Fitting a minibinder to the loops of a PEP-CTERM protein

A surface made of loops poses an awkward chemical problem. Aromatic rings need covering, while nearby backbone amides and charged groups need polar partners if they are to give up their water. Such was the site on this target, a bacterial PEP-CTERM protein-sorting domain-containing protein. All structures and binding effects described here were computed, and none was measured.

Target sequence: MSWKKTAAIVIPALALTLGGAGGAQANLVYNGDFELTTGVNKQFDSLTTVLGWTSTNGNNDAYNFIYAPGAADTVGATGQYGNVQLWGPGNGSNNGMPASSPVGGNFIAADGPFQNGAISQTINGLVVGDTYQVGFWWAAGQQYGFTGDTTEQWEVKFGSQSQSTVVVNNVSHGFTDWMYQTFDFQATSTSELLSFISHGSPVGVPPFTLLDGVTVNAVPEPSALLLMGGGMLGLGVAGLRCRGKSTTV

Starting sequence of the 94-residue minibinder: MKTLEEKFEEVLKIYEENLDEVAKENGFTDEDVEEIIEKVLELMESGKFKKPKSDNEEEYLQAGARHIHNILLEINPDDDDFDIDIEFEDEDED

The starting design leaned mainly on its third helix. Binder R66 formed a salt bridge with target D111 and lay against target Y63, Y81 and F114, while binder H69 and N70 hydrogen-bonded to the target's backbone. Each candidate was made from the best design so far, called the working design, and compared with it. Mutations always refer to the binder.

The first candidate carried I14L and R66S. Basically, the pair pushed predicted binding upward. Position 14, in helix 1, had no lasting target contact with either side chain. In helix 3, serine gave up the salt bridge to target D111, but still touched target Y81 and hydrogen-bonded to target Q143. The pose shifted, bringing binder P52 against target Y81 and binder Q62 against target G204. That repositioning may have repaid the lost charge pair, though neither mutation could be credited alone. This became the working design.

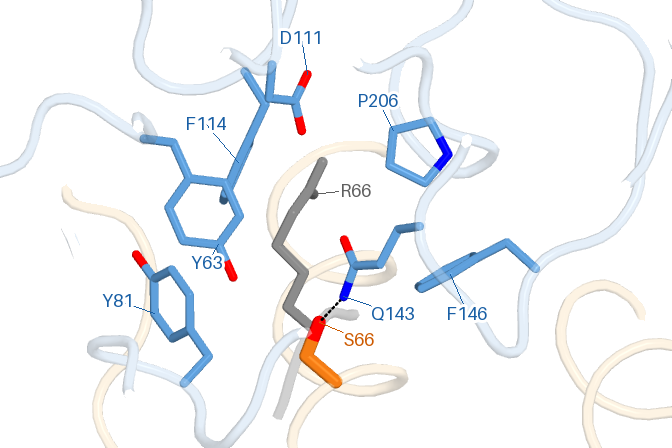
R66S near target Y81, D111 and Q143, with the old side chain gray, the new one orange and target residues blue. Here and below, any dashes link polar atoms that lie close in one sampled model; the text goes by what most predictions agree on, which may be fewer bonds.

Next came E45K with Q62E: predicted binding deteriorated sharply against the working design, and no reliable pose emerged. Binder E45, in helix 2, had made no steady contact. Binder Q62, in helix 3, had hydrogen-bonded to target D111 and the backbone of target G204 amid several nonpolar side chains. Glutamate lacks the amide's hydrogen-bond donor and would bring negative charge beside an aspartate, making it the likelier cause. Both mutations were dropped.

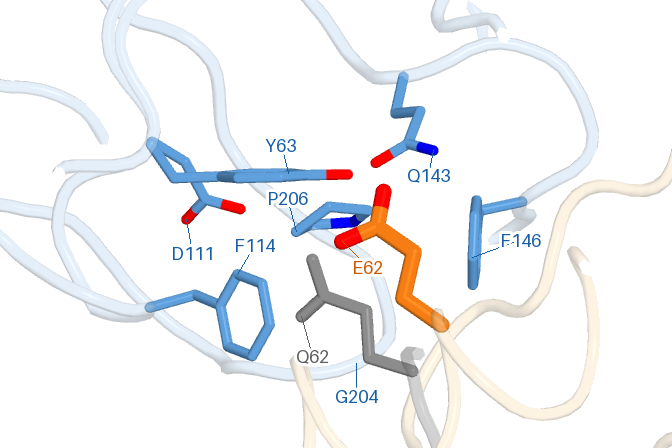
Q62E laid onto the earlier pose, near target D111, F114 and G204.

H69M with N70A, both in helix 3, probably impaired binding severely, according to the prediction. Binder H69 had rested on target Y144 and G145, while binder N70 had lain against target G82 and N83 and hydrogen-bonded to the latter's backbone. Alanine cannot make that side-chain bond, and methionine replaces a flat polar ring with a flexible chain. Either loss could explain why the complex could not be placed with confidence. The working design stood.

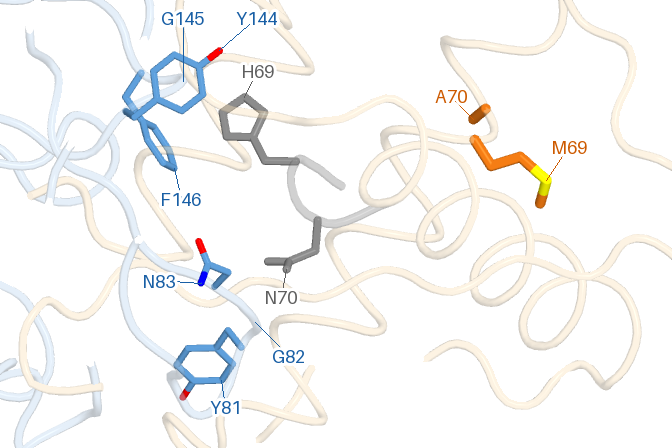
N70A and H69M laid onto the earlier pose, near target G82, N83, Y144 and G145.

In essence, N18H with H67I drove expected binding far down, leaving no trustworthy pose. Binder N18, in helix 1, had touched target F146. Binder H67, in helix 3, had contacted target Y81 and hydrogen-bonded to its backbone. Isoleucine offers no polar group for that bond, and a histidine at 18 may have been too bulky. Neither was kept.

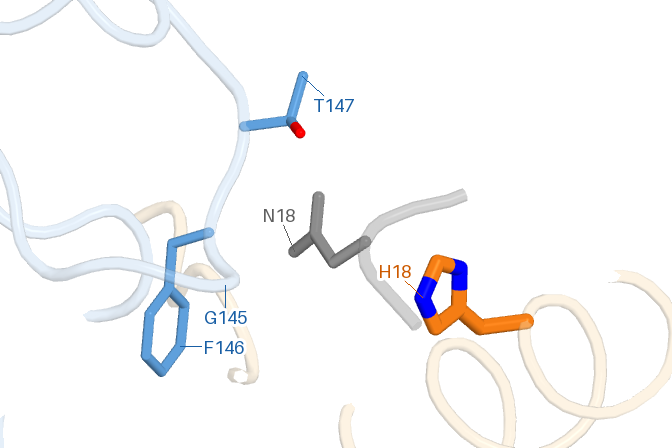
N18H laid onto the earlier pose, near target G145, F146 and T147.

Then came N18D, H69M and N70A: modelled binding fell far below the working design, again without a dependable pose. Aspartate put a charge where binder N18 had met the ring of target F146. However, the other two mutations had already fared very poorly without it, so this discarded candidate said little about position 18.

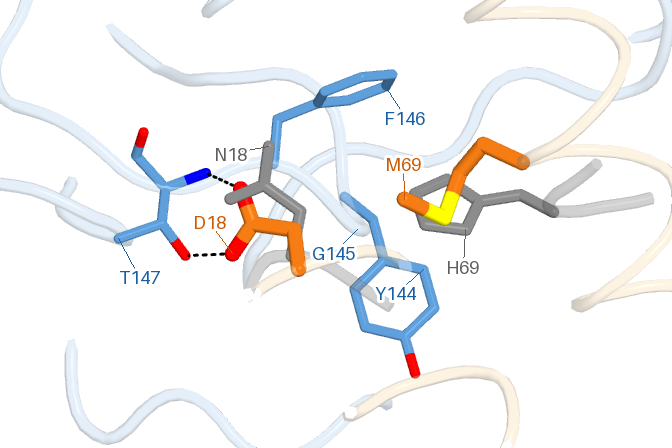
N18D and H69M near target Y144, G145, F146 and T147.

E59D, S66R and H67R, all in helix 3, probably improved binding by a wide margin in the model. The restored arginine at 66 traded serine's bond to target Q143 for the salt bridge to target D111, contact with target F114 and P206, and a hydrogen bond to the backbone of target V203. Binder D59 kept its predecessor's contact with target F114 and added a bond to the backbone of target Q115. Binder R67 lay against target Y81, though without histidine's backbone bond.

The pose moved again. Binder Y15, E21 and F49 reached target G204, T147 and Y81 respectively, while binder K50 and K53 lost contacts. Since serine had earlier been part of an improvement, arginine's value at 66 seemed to depend on its neighbours and the pose. All three mutations entered the working design.

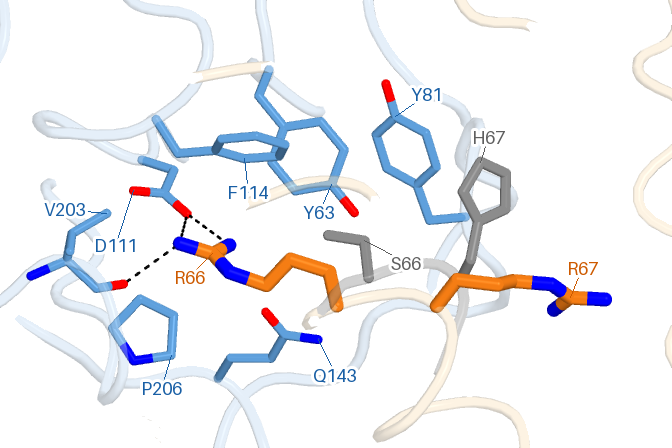
S66R and H67R, with the old binder laid onto the new pose, near target Y81, D111, F114 and V203.

On the whole, S54T with D59Y sent predicted binding steeply downward, and no convincing pose was found. Binder S54, in a loop, had only grazed target N59. Tyrosine at binder position 59 replaced the aspartate that had bonded to the backbone of target Q115. Added bulk there or branching in the loop might have interfered, but the two could not be separated. Both were set aside.

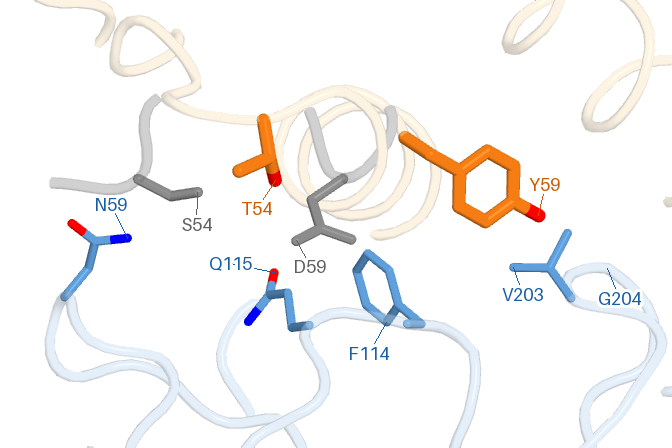
D59Y and S54T laid onto the earlier pose, near target N59, F114 and Q115.

R66E with E89V followed: computed binding dropped far beneath the working design, with no credible placement. Binder E89, in a loop, had no persistent contact. The charge reversal at 66, however, would turn the attraction to target D111 into repulsion and remove the donor to the backbone of target V203, which plausibly accounted for the loss. The working design was unchanged.

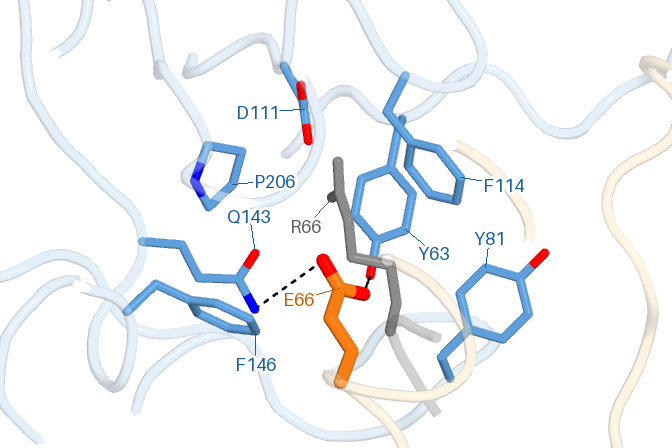
R66E near target Y81, D111 and F114.

P52N with D59T probably strengthened binding, the prediction indicated. In the binder's loop, proline had rested against target D61, whereas asparagine hydrogen-bonded to target Q80. Threonine at 59 merely brushed target F114 and Q115, giving up the backbone bond, and binder E21 lost its bond to target T147. The new polar pairing, or one less negative charge near the interface, may have outweighed those losses. Both mutations were carried forward.

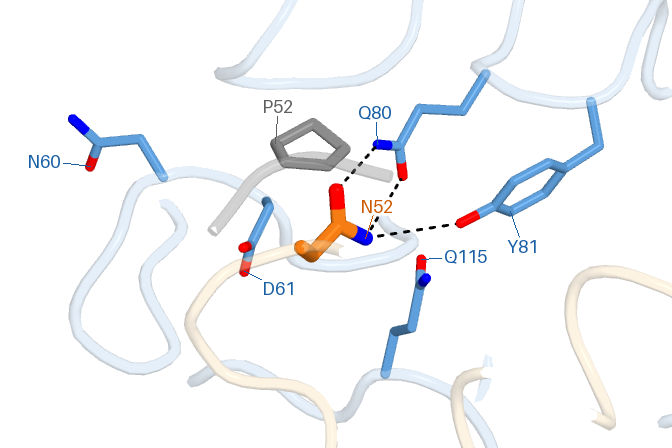
P52N near target D61, Q80 and Y81.

Basically, N52P, T59E and Q62M pushed modelled binding a long way down. Proline lost the bond to target Q80 and lay against target Q115, whose backbone was again bonded by glutamate at 59. Methionine at 62 touched target F114 and V203, just as glutamine had. The lost loop bond or the missing amide at 62 may have mattered, but the contacts did not explain so large a fall. None was retained.

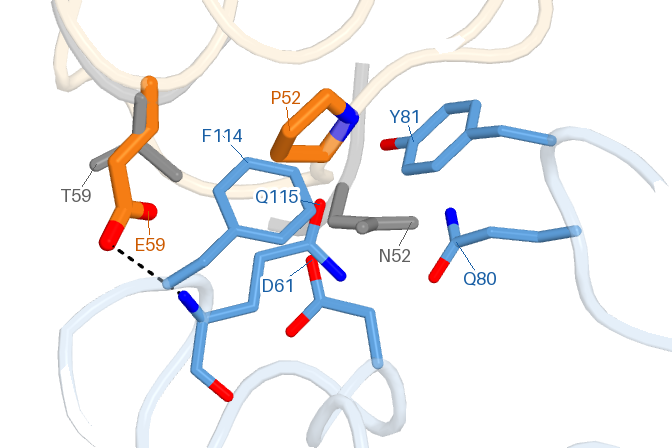
N52P and T59E near target Q80, F114 and Q115.

Next were R66M and R67D: expected binding worsened greatly relative to the working design, and the pose became uncertain. Methionine could not replace binder R66's bonds to target D111 and V203. Aspartate was short and poorly suited to covering target Y81, whose backbone binder R67 had by then come to hydrogen-bond. Removing two positive charges and adding a negative one near target D111 probably compounded this. The candidate was dropped.

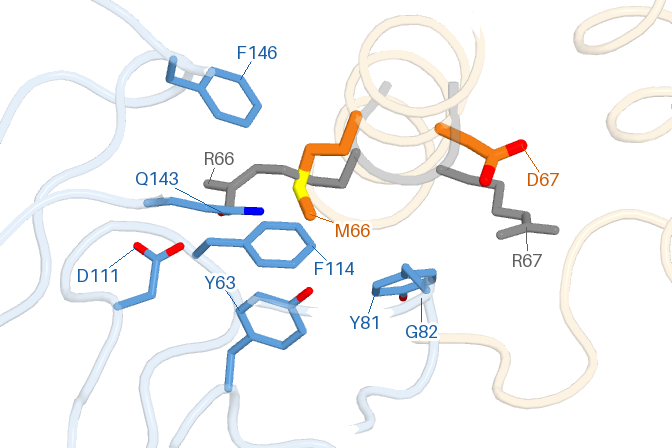
R66M and R67D near target Y81, D111 and F114.

S54N with A63R probably weakened binding greatly, going by the model. Asparagine in the loop pressed more firmly on target N59 than serine had. Arginine, in helix 3, met the same target Y81 and F114 as alanine. Binder N18 gained a bond to the backbone of target G204, but binder F49 left target Y81, hinting that the longer side chain at 63 crowded that ring. The working design stood.

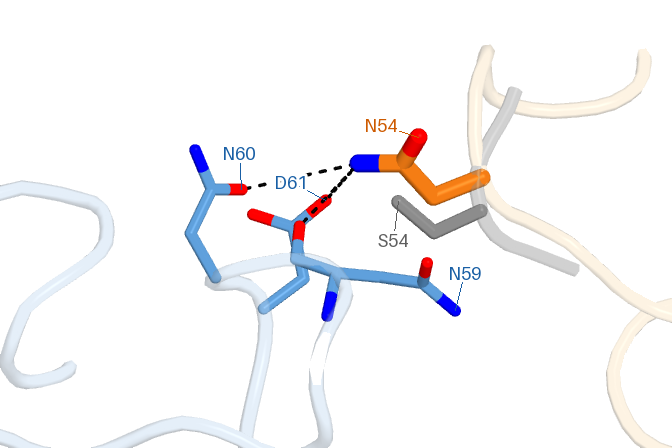
S54N, with the old binder laid onto the new pose, near target N59, N60 and D61.

Taken together, L14N, N52D and T59Y moved predicted binding essentially nowhere. Binder N14 made firmer contact with target V203, binder D52 bonded to target N60 instead of Q80, and binder Y59 settled against target F114 and Q115. Binder Q62 gained a bond to the backbone of target P113, while binder R66 lost its bond to target V203. Gains and losses may have cancelled, and nothing was adopted. Tyrosine could evidently fit at 59, so its bulk alone was an unlikely explanation for the result with S54T.

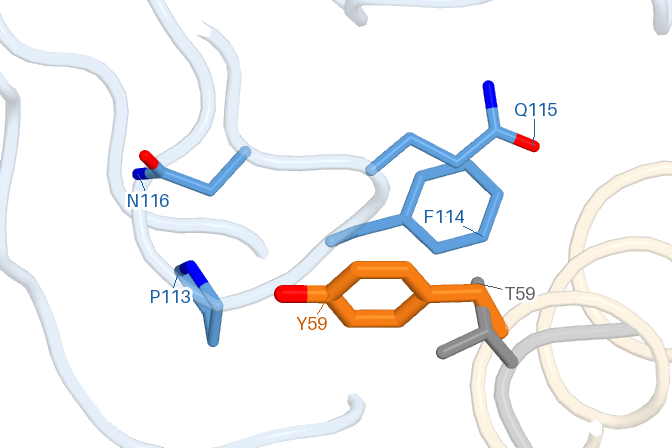
T59Y near target P113, F114 and Q115.

N52Y with A63Y came next: computed binding sank well below the working design, a large loss. Tyrosine at 52 replaced the hydrogen bond to target Q80 with packing, and bonded to target Y81 through its own backbone. Tyrosine at 63 touched target Y81 but no longer F114. Binder L14 and T59 gained contact with target V203 and Q115, yet binder F49 and R67 both left target Y81. As with A63R, crowding was a reasonable inference, though unisolated. Both mutations were rejected.

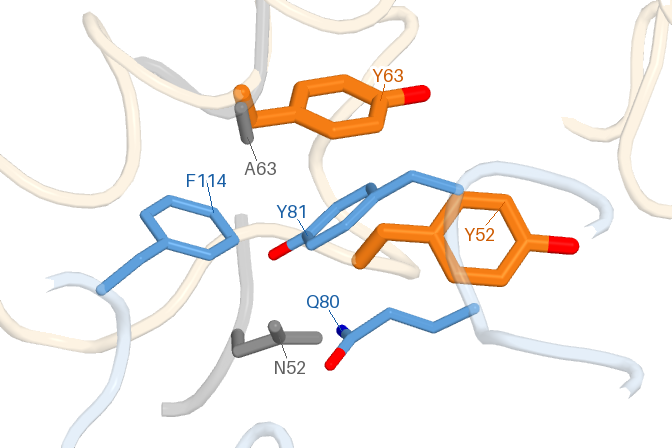
N52Y and A63Y, with the old binder laid onto the new pose, near target Q80, Y81 and F114.

The best design overall was the one formed by P52N and D59T. It differed from the start by I14L, P52N, E59T and H67R, and was predicted to bind far better, with a confidently modelled interface.

Final sequence: MKTLEEKFEEVLKLYEENLDEVAKENGFTDEDVEEIIEKVLELMESGKFKKNKSDNEETYLQAGARRIHNILLEINPDDDDFDIDIEFEDEDED

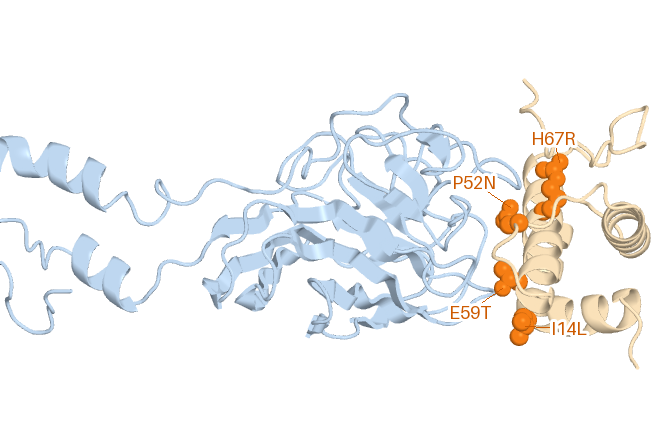
The final complex, with the target pale blue, the binder pale orange and side chains that differ from the start as orange spheres.

The predictions favored a helix that covered target Y81 and F114 while supplying polar partners to the surrounding loops. In the final pose, that meant arginine at binder position 66 for target D111, glutamine at 62, a small alanine at 63, and R67 and F49 against target Y81. Binder H69 and N70 bonded to the backbone of target G145 and N83. Around them, binder Y15 and N18 met target F146, binder L73 rested on target Y144, and binder N52 paired with target Q80.

Binder positions 14 and 59 appeared more forgiving. The predictions argued against acidic residues at 62, 66 or 67, bulk at 63, and stripping the polar side chains from 69 and 70 together, with the caution that every one of these was tested alongside another mutation.